# Side-chain changes in a nanobody against a bacterial cupin

The target is a bacterial cupin type-2 domain-containing protein.

Target sequence: MQTGHLLTPLPPAGPDEALDTLLARGGVRIERIVSFGQASPEGFWYDQAEDEFVVLLSGAATLRFDDGREVQLTPGVWVDIPAHCRHRVEATAAGEPTVWLAVFWPAEAGEAEADQTDRTT

Starting nanobody (VHH), numbered sequentially along the chain: DVQLVESGGGLVQAGGSLRLSCAASGFTSRFYYEYWGRQAPGKGREWVSDILLDKGSIYYASSVKGRFTISRDNAKNTLYLQMNNLKPEDTALYYCVKIYRLAYRGSLVVWGQGTQVTVSS

This is the structural model for those sequences.
């Protein structure tokens, strides 16, 4: 049995988001992500092979989807992002850390080939 | 790009042992979560055992705990499954899955083609 706290301590701010794999078991991964104002680079879209559930725990963020929709995330807002649902992080709060909890699990569709969920141009 | 090759399957009598291997070719330095799954004839996929590399955490499905041992040779980037006291219900196609980190919190999931294990009574 392990315990921890998602909001304290946070890593120091840096040029990149901080990722921490809290749990990986049964094909399921649970990660804390801490943003310090980062957003997806111009032209970048996530196109991932796994299903994702993500919730914002503190701070603020905006997700943009390939169909043009935006989701404004404040603490408590969650999003279900199916495999290959293209999305990007449009913005995260500039003046405070943004803490996300993300859960990933295998998509139900048949056997999968190797997929890339992060394609930078 | 990255390919996984399983080996070590075959026909074995009940009570016997086999050791499965899963070797990765090409890109090797960023795997962080690896697991074995299996699929019996006419059944869905079943997770068997996994390892979270950065924490060293290892877990087993209850049906194999105490009989199977997952391990890894880090220098060869090879995942192993030692299967002891095999039972006819362990008959399945065994496959490995490896996940590695890309830039910007992205991950790539790589699946092997699998190796057949057949346990006769």
């Amino acid at each position: 049995m392990q315990t921890g706290h998602l909001l304290t301590p946070l890593p120091p701010a840096g040029p990149d988001e901080a990722l921490d794999t809290l749990l990986a078991r049964g094909g399921v991964r649970i990660e804390r992500i801490v943003s310090f104002g980062q957003a997806s680079p111009e032209g970048f879209w996530y196109d991932q092979a796994e299903d994702e559930f993500v919730v914002l725990l503190s701070g603020a963020a905006t997700l943009r989807f390939d169909d043009g929709r935006e989701v404004q995330l404040t603490p408590g807002v969650w999003v279900d992002i199916p495999a290959h649902c293209r999305h990007r992080v449009e913005a995260t709060a500039a003046g405070e850390p943004t803490v996300w909890l993300a859960v990933f699990w295998p998509a139900e569709a048949g056997e999968a080939e190797a997929d890339q969920t992060d394609r930078t141009t | 790009d990255v390919q996984l090759v399983e080996s070590g399957g075959g026909l074995v009598q009940a009570g016997g042992s086999l050791r499965l291997s899963c070797a990765a070719s090409g890109f090797t330095s960023r795997f962080y979560y690896e697991y074995w799954g299996r699929q019996a004839p006419g059944k869905g996929r079943e997770w068997v055992s996994d390892i979270l590399l950065d924490k060293g955490s290892i877990y087993y499905a209850s049906s194999v705990k105490g009989r199977f041992t997952i391990s890894r040779d880090n220098a060869k980037n090879t995942l192993y499954l030692q299967m002891n006291n095999l039972k006819p219900e362990d008959t399945a196609l065994y496959y490995c899955v490896k996940i590695y980190r890309l830039a910007y919190r992205g991950s790539l999931v790589v699946w092997g083609q699998g190796t057949q294990v057949t346990v006769s009574s």

All structures here are computed, so every effect on binding is a prediction, not a measurement.

1. D50N, in the binder's CDR2, is predicted to bind far worse than the starting design. D50 lies against target R25 and hydrogen-bonds to the backbone of target G26, whereas the asparagine design cannot be placed reliably on the target. The two side chains are nearly the same size, so the likely loss is the negative charge, which suits both a neighboring arginine and a backbone NH.

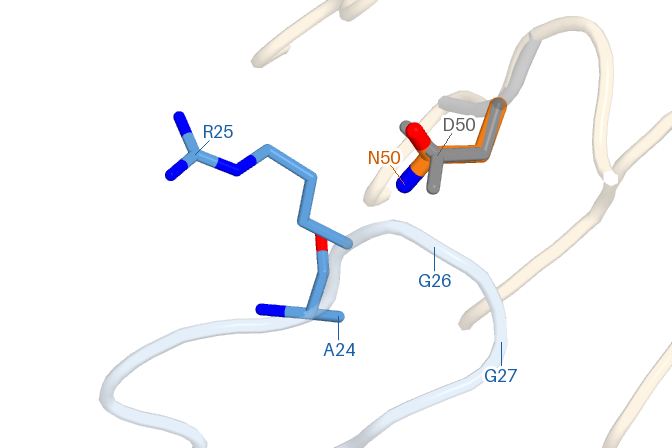
D50N beside target R25 and G26, with the old side chain in gray, the new one in orange and target residues in blue. Each close-up shows one of several predicted models, with close polar atoms joined by dashes; the text goes by what most predictions agree on, which may be fewer bonds.

2. Y32V/R101G ranks lower than the starting design. Binder Y32, in CDR1, hydrogen-bonds to target R29 and E31. Binder R101, in CDR3, forms a salt bridge with the same E31, hydrogen-bonds to target T21 and rests on target L19. Neither valine nor glycine can supply those polar side-chain contacts, and no dependable binding mode emerges. The cost cannot be assigned to either change alone.

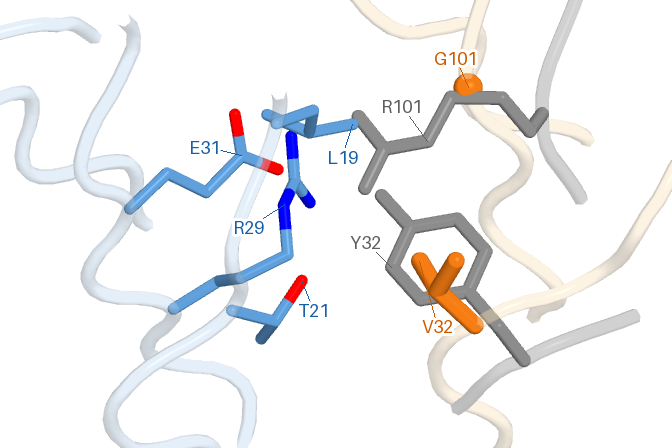
Y32V/R101G with target L19, T21, R29 and E31.

3. With Y33I/R105I, computed binding goes down sharply from the starting design. The ring of binder Y33, in CDR1, covers target A24, G27 and R29, and the residue hydrogen-bonds to the target backbone at G26 and G27. Binder R105, in CDR3, pairs with target E17 and lies along target L19, I33 and Y46. Isoleucine is shorter than either and has no polar tip, but the new complex is too uncertain to show which loss matters.

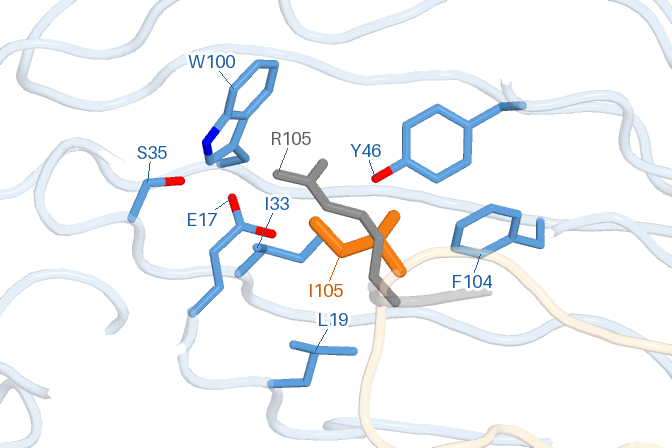
R105I among target E17, L19, I33 and Y46.

4. R105K leaves predicted binding essentially unchanged, and the starting design remains the best design so far. The lysine gives up the salt bridge to target E17 and the contacts with target L19, I33 and Y46, settling against target F44 as the binder shifts. That so much can be exchanged at no clear cost suggests the arginine contributes less than its contacts imply.

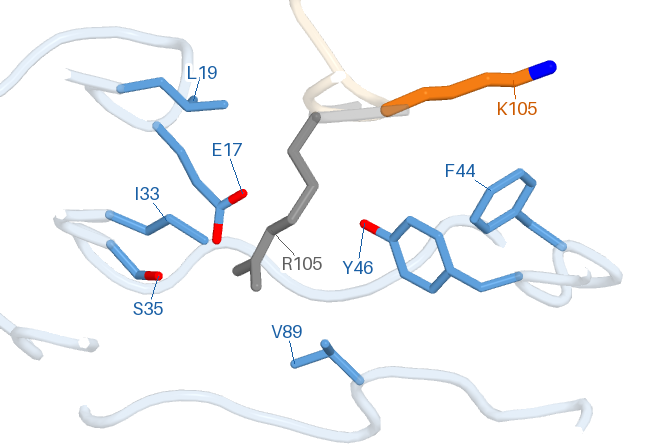
R105K with target E17, L19, I33, F44 and Y46.

5. V109T, in CDR3, ranks about level with the starting design and is not kept. Threonine has the shape of valine, preserves its contact with target E50 and adds a hydrogen bond to that residue. The new bond may only repay the cost of taking water away from the two polar groups.

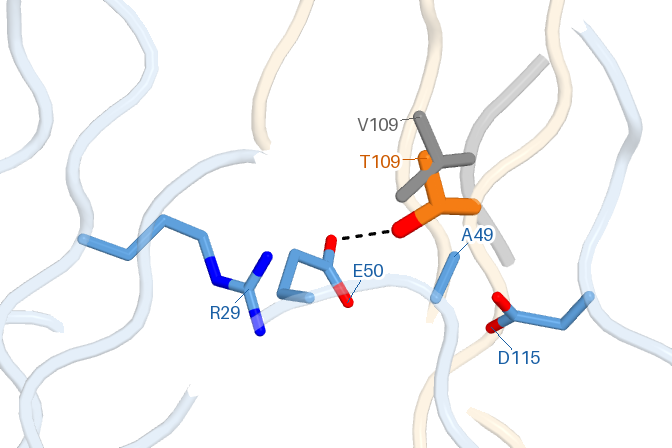
V109T next to target A49 and E50.

6. Y33R/S107R comes out far behind the starting design in the prediction. It removes the binder's aromatic ring from target A24, G27 and R29, and puts a long side chain in CDR3 where S107 only grazes R29. The model finds no convincing placement. Two extra positive charges near target R29 could well be repulsive, though lost packing or crowding would also explain the result.

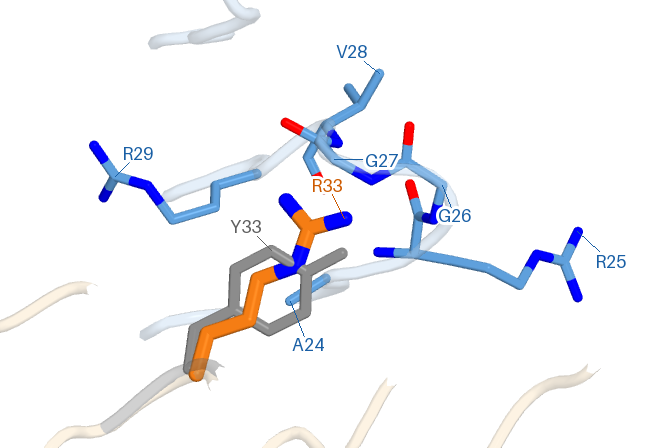
Y33R against the target segment from A24 to R29.

7. Y59L/S107N ranks far lower than the starting design. Binder Y59, in CDR2, leans on target R25, and leucine lacks the flat aromatic face that suits an arginine. Asparagine meanwhile adds bulk at binder position 107, near target R29. With both changes made together and no trustworthy structure for the result, either could be responsible.

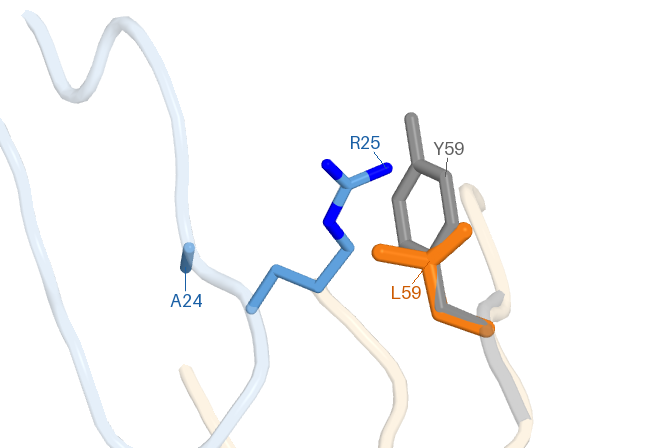
Y59L beside target A24 and R25.

8. G106Q improves predicted binding over the starting design and becomes the best design so far. The CDR3 glycine makes no lasting contact with the target, while glutamine reaches the ring of target F44. Binder R45, in the framework, also gains a hydrogen bond to the backbone of target A107. The benefit plausibly comes from covering an aromatic surface that glycine cannot reach, perhaps helped by the framework contact.

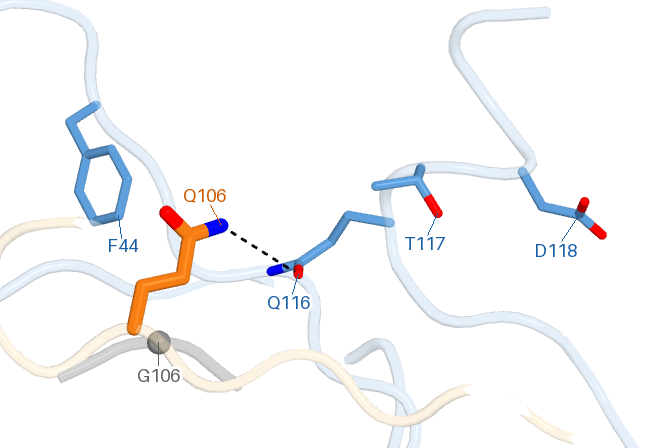
G106Q with target F44 and Q116 to D118.

9. Y33F, made on the G106Q design, is predicted to bind worse. Phenylalanine still covers target A24, G27 and R29, but the hydrogen bond to the G27 backbone disappears, and binder Y35 loses its contact with G27 too. Since only a hydroxyl has been removed, that group appears to help seat CDR1 on this target loop.

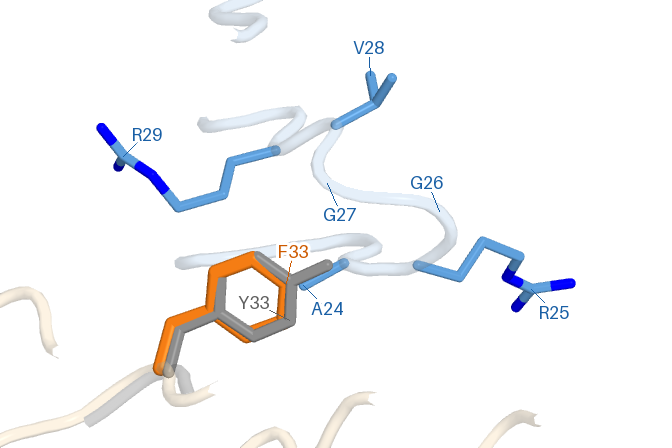
Y33F over target A24, G27 and R29.

10. Computed binding goes down when Y35T is added to the G106Q design. The CDR1 tyrosine reaches target G27, and the shorter threonine makes no consistent contact. Framework W47 of the binder picks up target G27 and P106, but hydrogen bonds are lost from binder R45 to target A107 and from binder Y59 to target R25. A target glycine offers only backbone, and it probably takes a large side chain to reach it from here.

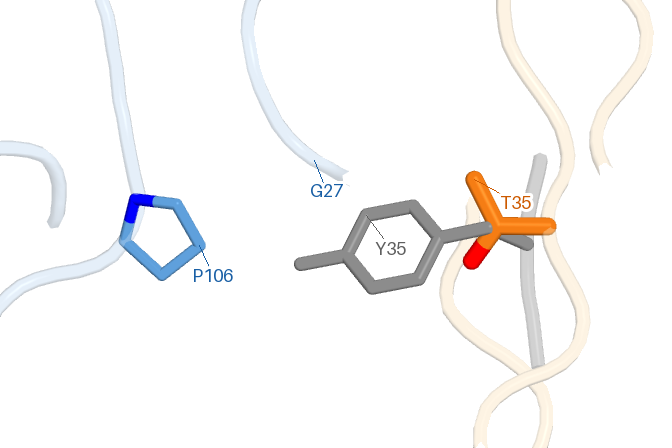
Y35T near target G27 and P106.

11. Y32W/Y35F falls far behind the G106Q design in the prediction. Tryptophan puts a bulkier ring where binder Y32 hydrogen-bonds to target R29 and E31, and phenylalanine removes the hydroxyl from the binder ring that meets target G27. Crowding at position 32 and a need for that hydroxyl are both possible, but the complex is too poorly defined to distinguish them.

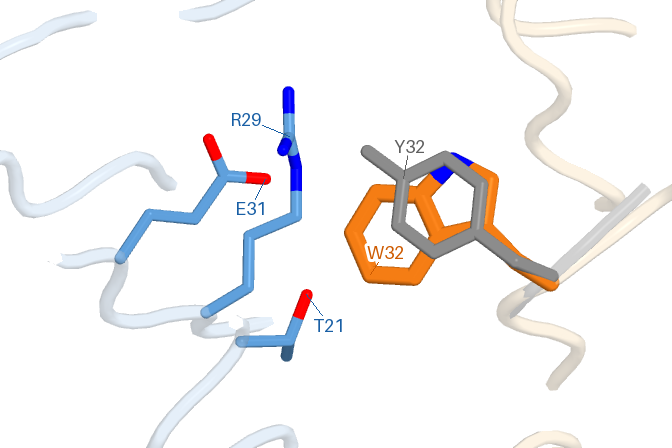
Y32W with target T21, R29 and E31.

12. R105G ranks higher than the G106Q design, making R105G/G106Q the best design so far. The salt bridge to target E17 goes, as does the packing against target L19, I33, Y46 and W100, and glycine merely brushes L19. The contacts do not explain the gain. Glycine may let CDR3 adopt a more comfortable backbone, or spare the cost of burying a charge among hydrophobic residues. Either would fit the neutral result with lysine.

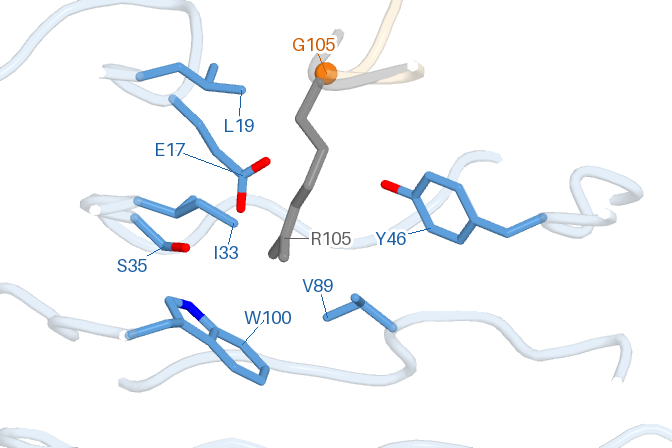
R105G amid target E17, L19, I33, Y46 and W100.

13. Y32I/D54S comes out ahead of R105G/G106Q in the prediction, and both changes join the best design so far. Isoleucine gives up the tyrosine's hydrogen bonds to target R29 and E31 and only skims those residues. Binder position 54, in CDR2, has no stable target contact before or after. Again the contacts offer no explanation, and neither change can be credited alone, although the Y32 hydrogen bonds are evidently dispensable in this setting.

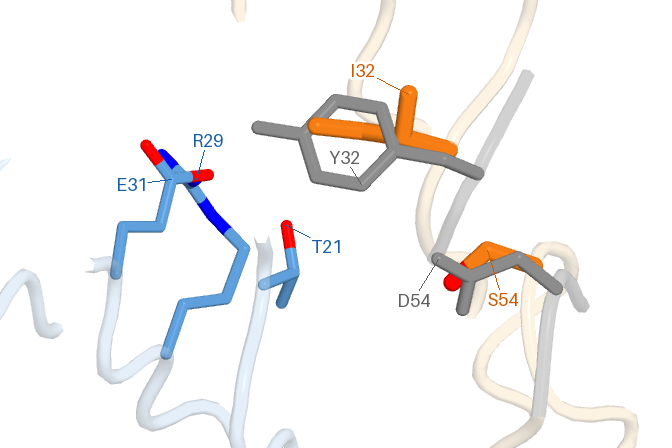
Y32I/D54S with target T21, R29 and E31.

14. Y104I greatly reduces predicted binding relative to the best design so far. Binder Y104, in CDR3, lies against target P41 and F44 while its backbone hydrogen-bonds to target Y46. Isoleucine ends up at target D16 and E17 instead, and contacts are lost between binder Q106 and target Y46 and between binder Y33 and target R29. A flat ring suits proline and phenylalanine, and a branched aliphatic side chain seems unable to hold the loop there.

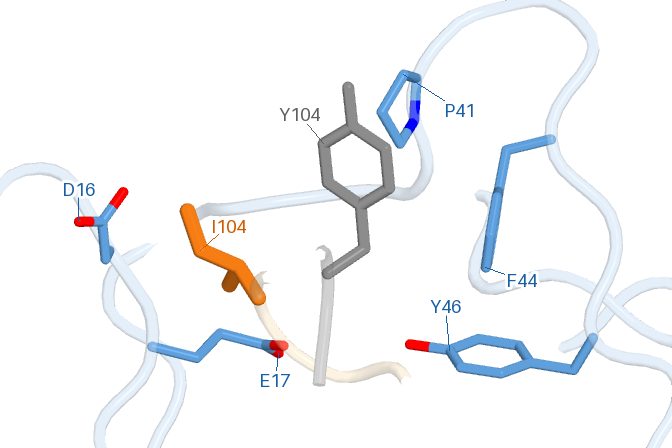
Y104I with target D16, E17, P41, F44 and Y46.

15. S107W is predicted to bind far worse than the best design so far. The binder's serine sits just within reach of target R29, E31 and E50. Tryptophan finds a hydrophobic partner in target F104, but the binder shifts on the target, suggesting that the large ring fits only by disturbing the rest of the interface. The paired designs carrying S107R and S107N are consistent with a size limit, though they do not establish one.

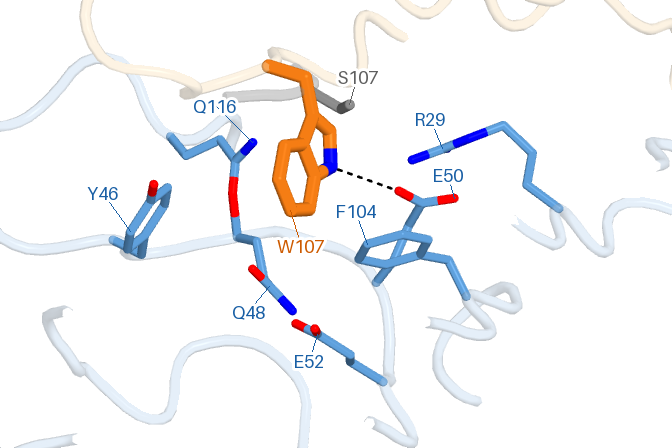
S107W among target R29, E50 and F104.

16. Y104G ranks lower than the best design so far. Glycine keeps none of the tyrosine's contacts with target P41, F44 and Y46, and a hydrogen bond gained between binder R101 and target T21 does not make up the difference. The penalty is smaller than with isoleucine, so leaving this site empty may be less disruptive than introducing a side chain that settles elsewhere.

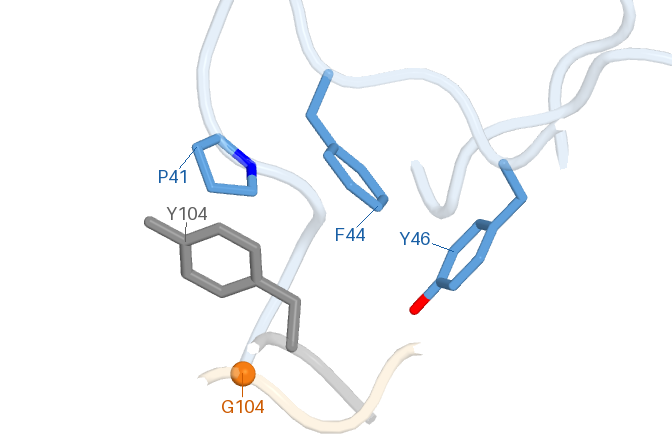
Y104G beside target P41, F44 and Y46.

The best design overall is design 13, which carries Y32I/D54S/R105G/G106Q. It is predicted to bind far better than the starting design, and its interface is modeled with confidence.

Final sequence: DVQLVESGGGLVQAGGSLRLSCAASGFTSRFIYEYWGRQAPGKGREWVSDILLSKGSIYYASSVKGRFTISRDNAKNTLYLQMNNLKPEDTALYYCVKIYRLAYGQSLVVWGQGTQVTVSS

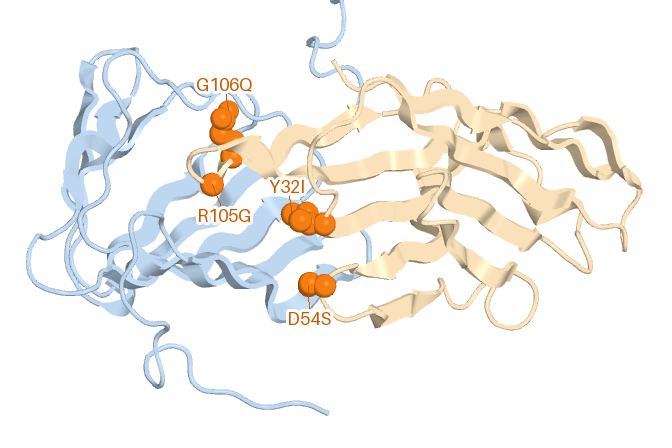
The whole final complex, with the target in pale blue, the binder in pale orange and the side chains that differ from the start as orange spheres.

The predictions favor a binder that holds two parts of this target. The first is the stretch from target A24 to R29, with its two glycines and two arginines. Here they favor a tyrosine with its hydroxyl at binder position 33, a large ring at 35 and an aspartate at 50. Binder W47, L52, Y59 and I99 complete that surface, and binder R101 pairs with nearby target E31, though none of these is changed on its own. The second is the patch formed by target P41, F44 and Y46, where computed binding is best with tyrosine at binder position 104, glycine at 105 and glutamine at 106. A small residue is preferred at binder position 107, and isoleucine at 32 with serine at 54 is favored as a pair.

In the binder, the predictions argue against neutralizing D50, removing the Y33 hydroxyl, shortening Y35, taking the ring away from position 104 or adding bulk at 107. They also give little reason to pursue polar contacts for their own sake: an added hydrogen bond to target E50 makes no clear difference, and a design that gives up the salt bridge to target E17 ranks higher.